Engineer: This site on Condensin complex subunit 1 from Thanatephorus cucumeris is mostly helical and crowded with charged side chains, with hydrophobic ones scattered between. How does a nanobody cover it without stranding charges away from water?

The target: MKDEVIRINVYKVICAAVKHHDHAQSAQTLIMQSVQLHEHLSEPMAEVLSILGRDYDYPQLTEAIMRELGNKTFNAQDTKTPRSFSKFLLRLTTEVPRLILTQFPLIQNHIDSESYTMRMALVEIVGLLIKEVAEDELFEKEAKRKTS

The starting nanobody, numbered sequentially like the target: QVQLQESGGGLVQAGGSLRLSCAASGRTFRIFVVGWFRKAPGKEREFVAAIRWRDGKTYYADSVKGRFAFSRDNAKNTVYLQMNSLKPEDTAVYYCVAGVNRGSPGLDEDDFEYWGQGTQVTVSS

Computed backbone of the complex, before any changes:
């Protein structure tokens, strides 16, 4: 669709700008504020990070965001902010599971969050990461069978 | 979703070399594995080579080990199959293939959801 093409081009401009320190810090602030304040932006922001980590080989912004997110506290009465960040994390994990696997310690404390939504998001993330590892191991076994 | 475009096929003398290219476009972030199959007249399609997208690990059919080299460029949108020491029995249509379904991983024909149009490789004796 036209909106998808425009979105991808914006993502490419952001990814190109992040190579500079000033733009990386500004991008982190923008992404965190966007997800916190605007739930409909949670998945677009995860796409930006996935493109940067996967296609531009620049995982450092995602790491900075995971550190900031790991330092957030979600109380039990806040339902909007945890929902937005859980959508963000789940989409990001779907797009770049190996990156999230390496950075999981930065956010793992949310498994004990006061927010049920965040606890459930972390459980689902762990499930996705276990699936990623298991699928790789099964593929290796089948590939050895085919090529041995 | 994922589109694959092969190039580099042609006619070559036995003992010669060719390099096949496959350009991937669309939702390439979903790619789990890219490979090559070939179809010779009167034969079933057979696996040739594969590269796991995550780490670039390569896998080869016994019939091509040591002669073919599968690689991916740094841009990660194009893969290459370098075919050396070609034999008449390598004559086939070569298909670039991509698999995205991690729930049924493997290197069998039905583990690849996306297929290119094919490029003809002919090795004369």
């Amino acid at each position: 669709m036209k909106d998808e093409v425009i979105r991808i081009n914006v993502y490419k401009v952001i990814c190109a700008a992040v190579k500079h320190h000033d733009h990386a810090q500004s991008a982190q602030t923008l992404i965190m504020q966007s997800v916190q304040l605007h739930e409909h932006l949670s998945e677009p922001m995860a796409e930006v990070l996935s493109i940067l980590g996967r296609d531009y080989d620049y995982p450092q912004l995602t790491e900075a965001i995971m550190r900031e997110l790991g330092n957030k506290t979600f109380n039990a009465q806040d339902t909007k902010t945890p929902r937005s960040f859980s959508k963000f994390l789940l989409r990001l994990t779907t797009e770049v599971p190996r990156l999230i696997l390496t950075q999981f310690p930065l956010i793992q404390n949310h498994i004990d969050s006061e927010s049920y939504t965040m606890r459930m998001a972390l459980v689902e993330i762990v499930g996705l990461l276990i699936k990623e590892v298991a699928e790789d191991e099964l593929f290796e076994k089948e590939a050895k069978r085919k090529t041995s | 979703q994922v589109q694959l475009q092969e190039s580099g096929g042609g006619l070559v003398q036995a003992g010669g070399s060719l390099r096949l290219s496959c350009a991937a476009s669309g939702r390439t972030f979903r790619i789990f594995v890219v490979g090559w199959f070939r179809k010779a007249p009167g034969k079933e399609r057979e696996f040739v080579a594969a590269i796991r997208w995550r780490d670039g690990k390569t896998y080869y059919a016994d019939s091509v080990k040591g002669r073919f080299a599968f690689s991916r460029d740094n841009a990660k949108n194009t893969v290459y199959l370098q075919m050396n020491s070609l034999k008449p029995e390598d004559t086939a249509v070569y298909y670039c293939v991509a698999g995205v379904n991690r729930g049924s991983p493997g290197l069998d024909e039905d583990d690849f959801e996306y297929w290119g149009q094919g490029t003809q490789v002919t090795v004369s004796s």

Analyst: Structures and binding outcomes here are all computed, not measured. Initially, the binder's CDR1 reaches target R54 and E95, while all three CDRs gather around target F139, with salt bridges to nearby acids.

Engineer: What does the candidate R54K/Y59G do?

Analyst: It is predicted to bind far worse, with no reliable pose. In CDR2, binder R54 pairs with target D136, while Y59 lies against target F139 and A143 and hydrogen-bonds to E140. Lysine keeps the charge and glycine deletes the ring, but their effects can't be separated.

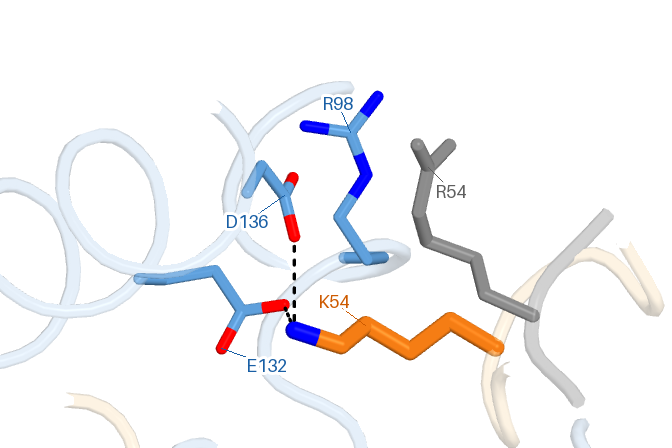
R54K near target R98, E132 and D136, with the old side chain gray, the new orange and target residues blue. Throughout, dashed lines are the polar contacts of just the one model drawn; the discussion ignores those that don't recur across predictions.

Engineer: And R52I/L107Y?

Analyst: Binding is predicted to weaken sharply, and the placement becomes uncertain. Both original residues touch target F139. Isoleucine can't keep R52's salt bridge to target E140, and tyrosine adds bulk in CDR3. Either could be responsible.

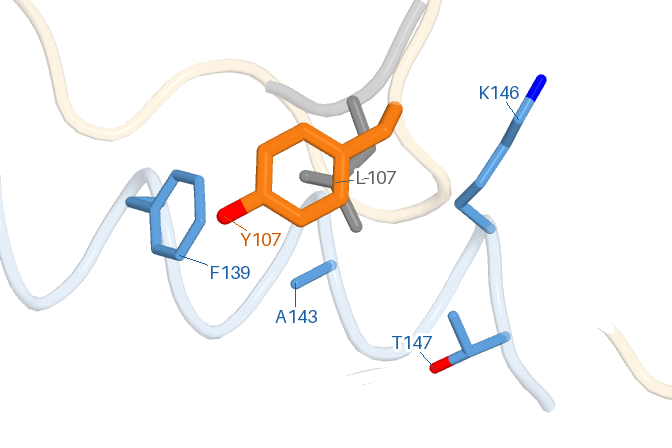
L107Y overlaid on the earlier pose, near target F139, A143 and K146.

Engineer: What about F29Q/R54Y?

Analyst: It comes out ahead in the prediction and becomes the working design. In CDR1, glutamine replaces phenylalanine's packing against target E95 with a hydrogen bond, and its backbone bonds to target R54. Binder Y54 hydrogen-bonds to target D136 and rests against R98 without arginine's like-charge repulsion. Either change could help.

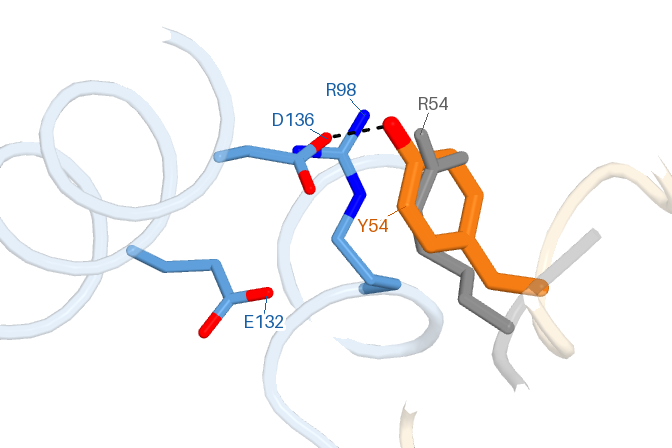
R54Y beside target R98, E132 and D136.

Engineer: From there, Y54D/L107Q?

Analyst: It scores far below the working design in the prediction, without a dependable pose. Aspartate would put an acid beside target D136, and glutamine a polar group against target F139 and A143. Both are plausible causes.

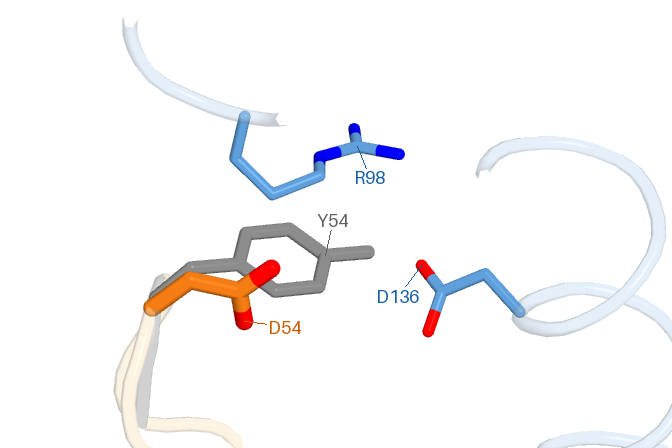
Y54D overlaid on the earlier pose, near target R98 and D136.

Engineer: How does F32Y fare?

Analyst: It is expected to be a stronger binder, so it is carried forward. In the preceding design, this CDR1 phenylalanine only grazes target R54. Tyrosine lies against target D136 and F139 and hydrogen-bonds to D136, so the hydroxyl probably anchors the ring.

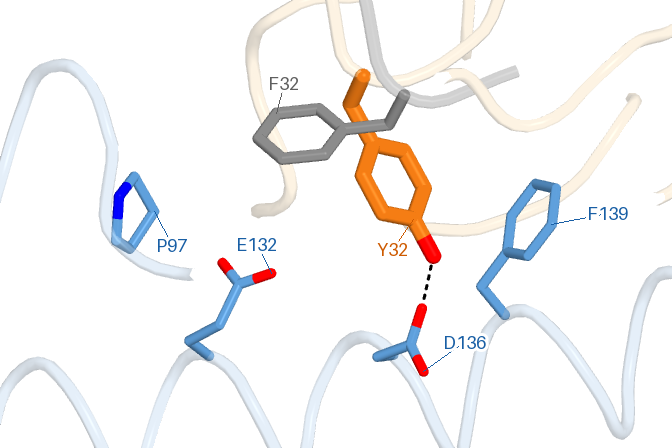
F32Y among target P97, E132, D136 and F139.

Engineer: And Y54F?

Analyst: That is predicted to weaken binding. The ring still meets target R98 and D136, but its hydrogen bond to D136 goes, and binder R52 trades its D136 salt bridge for a backbone bond. The hydroxyl seems to support this polar network.

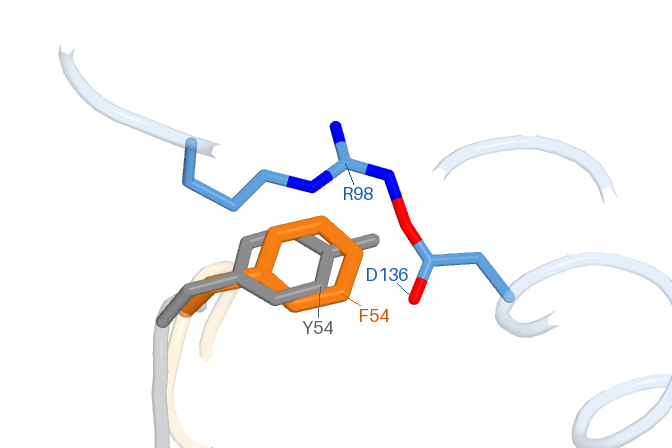
Y54F next to target R98 and D136.

Engineer: What happens with T28D/Y54L?

Analyst: It falls far behind in the prediction, with no trustworthy placement. CDR1's T28 hydrogen-bonds to target K12 and D55, and aspartate might repel the latter. Leucine gives up both ring and hydroxyl at binder position 54. Neither change is isolated.

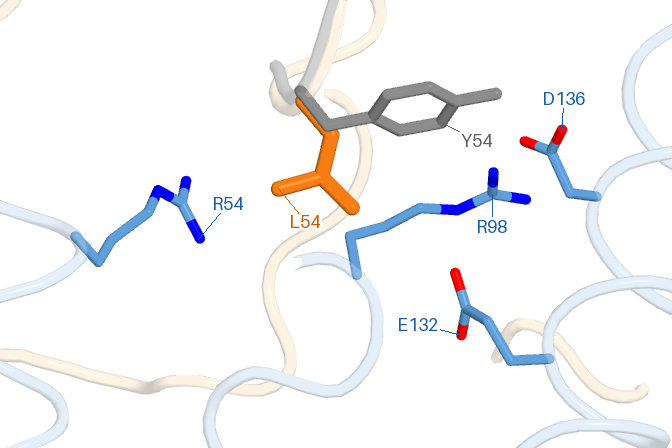
Y54L overlaid on the earlier pose, near target R54, R98, E132 and D136.

Engineer: L107W on its own?

Analyst: It is expected to be a much weaker binder, and no clear pose emerges. Leucine fits against target F139, A143 and K146. Tryptophan is probably too bulky, which, with the earlier tyrosine and glutamine candidates, suggests a spot suited to a modest hydrophobe.

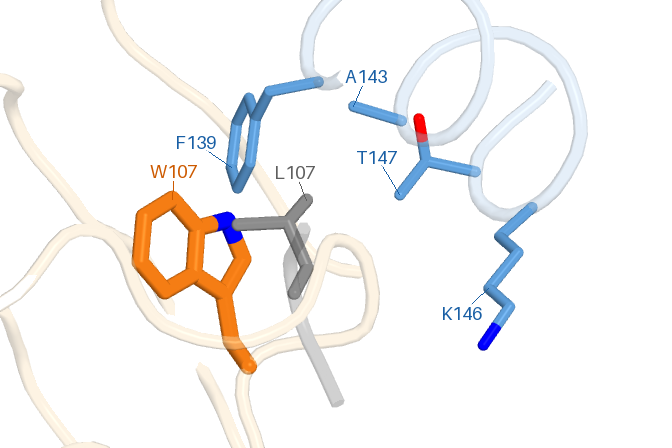
L107W by target F139, A143, K146 and T147.

Engineer: What does R30N do?

Analyst: It is predicted to bind worse. CDR1's arginine lies along target E95, whereas the shorter, neutral asparagine just brushes it and target R54. Binder R27, T28 and Q29 each lose a polar contact too, suggesting the loop loosens.

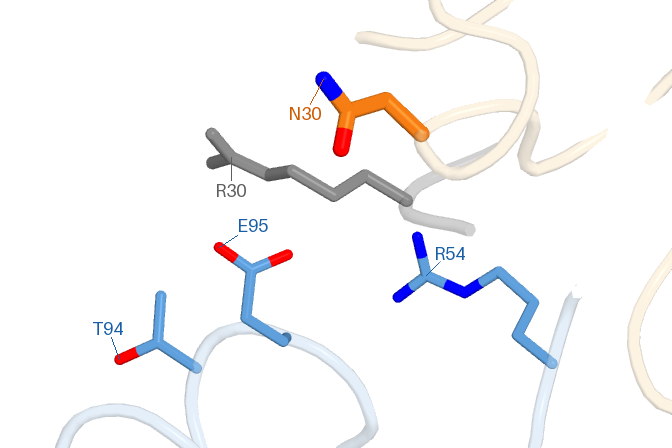
R30N near target R54, T94 and E95.

Engineer: And next door, I31Y?

Analyst: This comes out behind in the prediction. Isoleucine's backbone hydrogen-bonds to target R54, while tyrosine makes no lasting contact. Binder R27 also loses target E47, and binder T28 loses target D55. The larger ring may displace the loop.

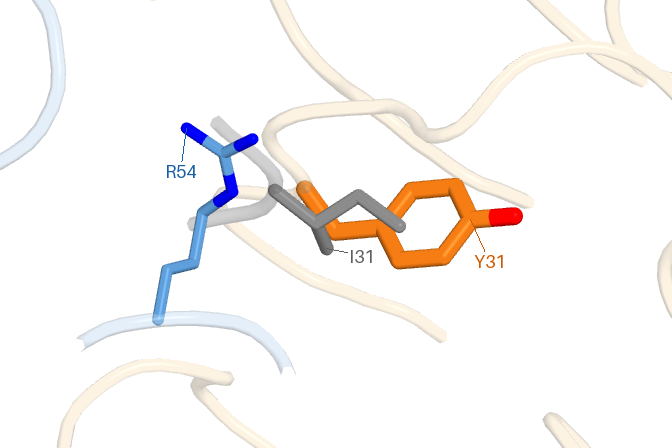
I31Y beside target R54.

Engineer: How about R27Y/G106S?

Analyst: Predicted binding weakens greatly. CDR1's R27 forms salt bridges with target E4, E47 and E95. Tyrosine gives those up for packing against E4 and I8 and a hydrogen bond to R91. In CDR3, serine presses closer to target E142 than glycine does. Lost charge pairing is a likely cause, though serine may contribute.

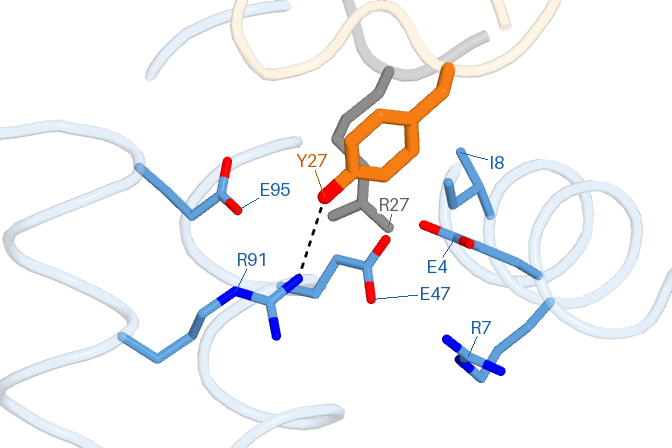
R27Y among target E4, R7, I8, E47, R91 and E95.

Engineer: What does G99K give?

Analyst: It is predicted to strengthen binding and joins the working design. This CDR3 glycine has no stable target contact, and lysine only skims target F139, so the contacts don't explain the gain.

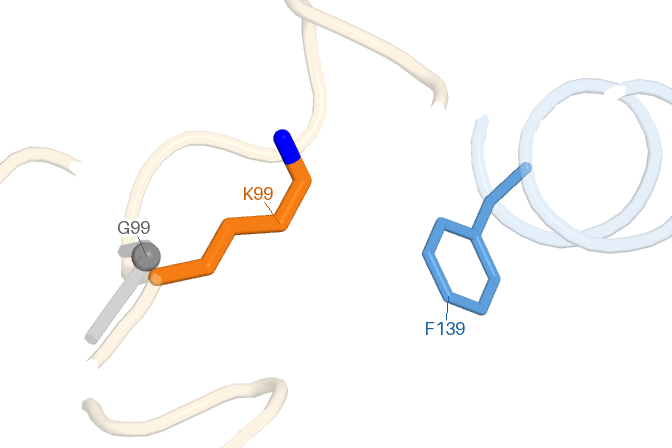
G99K near target F139.

Engineer: And G103A/D111N?

Analyst: The pair is predicted to bind much worse. In CDR3, alanine grazes target E135 just as glycine does, and neither residue at 111 holds a target contact. Binder R27 loses its bridge to target E4, but the contacts hardly explain so large a drop.

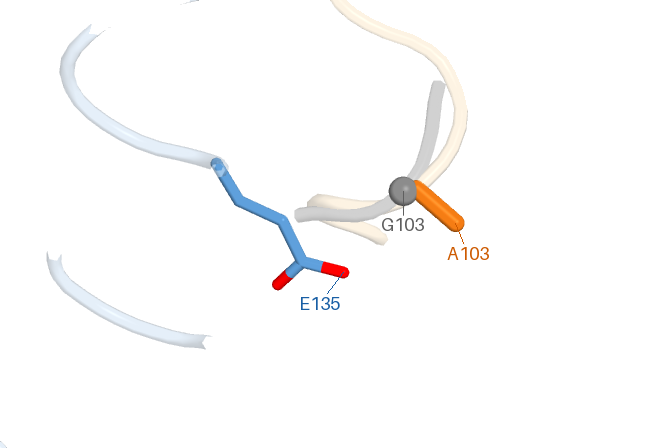
G103A beside target E135.

Engineer: What about T28Y?

Analyst: In the prediction it scores below the working design. Threonine's hydrogen bond to target D55 disappears, and tyrosine only brushes target I8 and R54. Binder R27 loses target E47, and new salt bridges elsewhere apparently don't compensate.

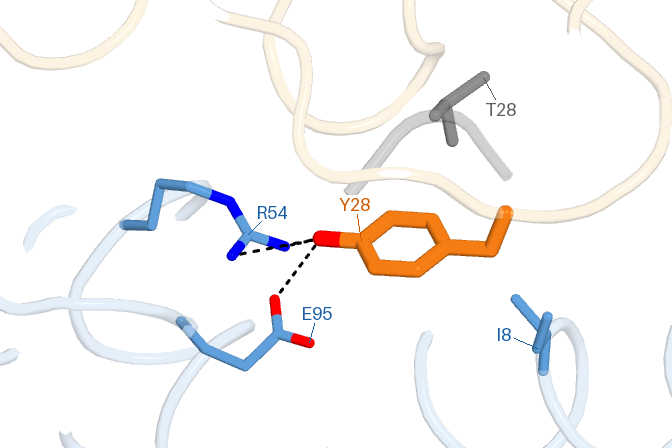
T28Y near target I8, R54 and E95, with the old binder overlaid on the new pose.

Engineer: Q29F restores the starting residue. How does it do?

Analyst: It is expected to be a far weaker binder. Phenylalanine keeps the packing against target S50, I51 and R54 but can't make glutamine's hydrogen bonds to S50 and E95. This isolates position 29 and suggests the amide matters in this design.

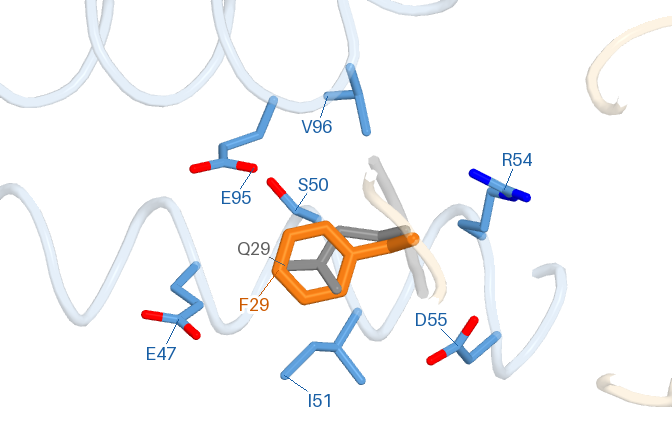
Q29F among target S50, I51, R54 and E95.

Engineer: And R30H?

Analyst: Predicted binding weakens. Arginine now forms a salt bridge with target E95, where histidine offers a hydrogen bond, and binder Q29 loses its own bond to E95. As with asparagine, less reach and charge probably loosen the loop's grip.

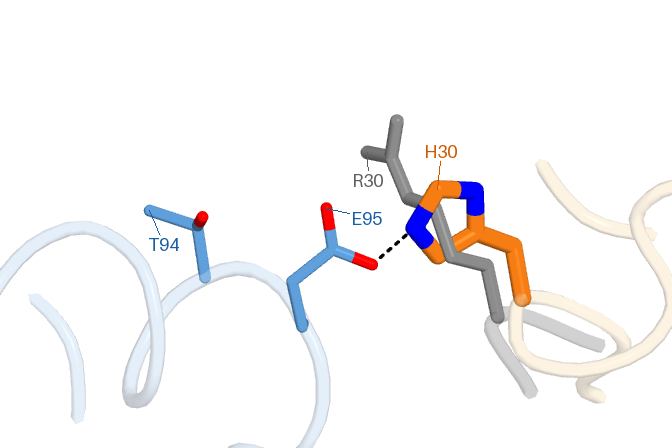
R30H by target T94 and E95.

Engineer: What does Y59D do?

Analyst: It comes out far behind in the prediction, with no settled pose. Tyrosine covers target F139, E140 and A143 and hydrogen-bonds to E140. Aspartate removes that cover and brings acid near acid. The earlier glycine candidate is also consistent with the ring mattering.

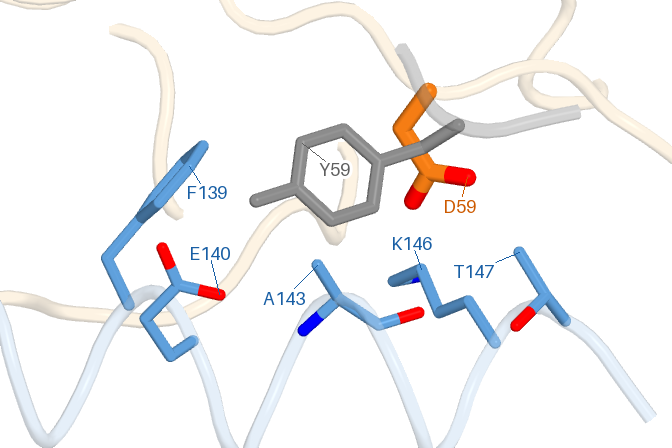
Y59D near target F139, E140 and A143.

Engineer: And Y54E?

Analyst: It is predicted to bind far worse. Glutamate abandons target D136 for V96, P97 and R98, bonding to the backbone of target R98 and L99, while CDR1 loses contacts. Repulsion from D136 may drive the shift.

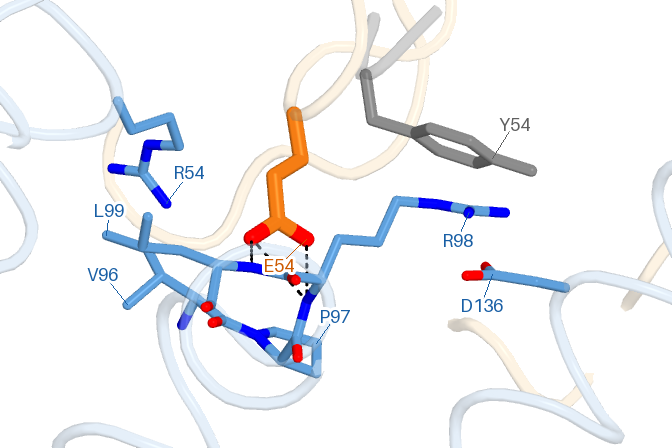
Y54E among target V96, P97, R98, L99 and D136.

Engineer: Which design is best overall?

Analyst: The one carrying F29Q/F32Y/R54Y/G99K. It is predicted to bind far better than the start, with moderate confidence in the modelled interface.

Its sequence: QVQLQESGGGLVQAGGSLRLSCAASGRTQRIYVVGWFRKAPGKEREFVAAIRWYDGKTYYADSVKGRFAFSRDNAKNTVYLQMNSLKPEDTAVYYCVAKVNRGSPGLDEDDFEYWGQGTQVTVSS

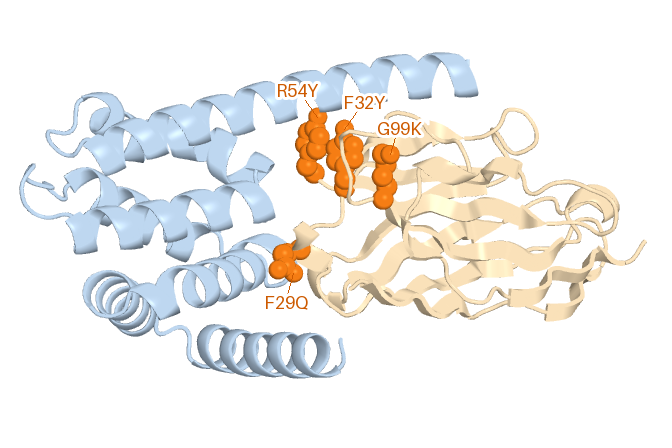
The whole final complex, with the target pale blue, the binder pale orange and side chains that differ from the start as orange spheres.

Engineer: So what does this target want?

Analyst: The predictions favor side chains that both pack and hydrogen-bond: binder Y32 and Y54 at target D136, Y59 at target E140, and Q29 at target S50 and E95. CDR1 also does best with small, polar T28 facing target D55, isoleucine at 31, and arginine at 30, and probably 27, facing glutamates. Around target F139, they favor keeping binder L107 and probably R52, while K99 helps for unclear reasons. They argue against acids at binder 54 or 59, bulky rings at 28, 31 or 107, and trading a hydrogen-bonding group for packing alone.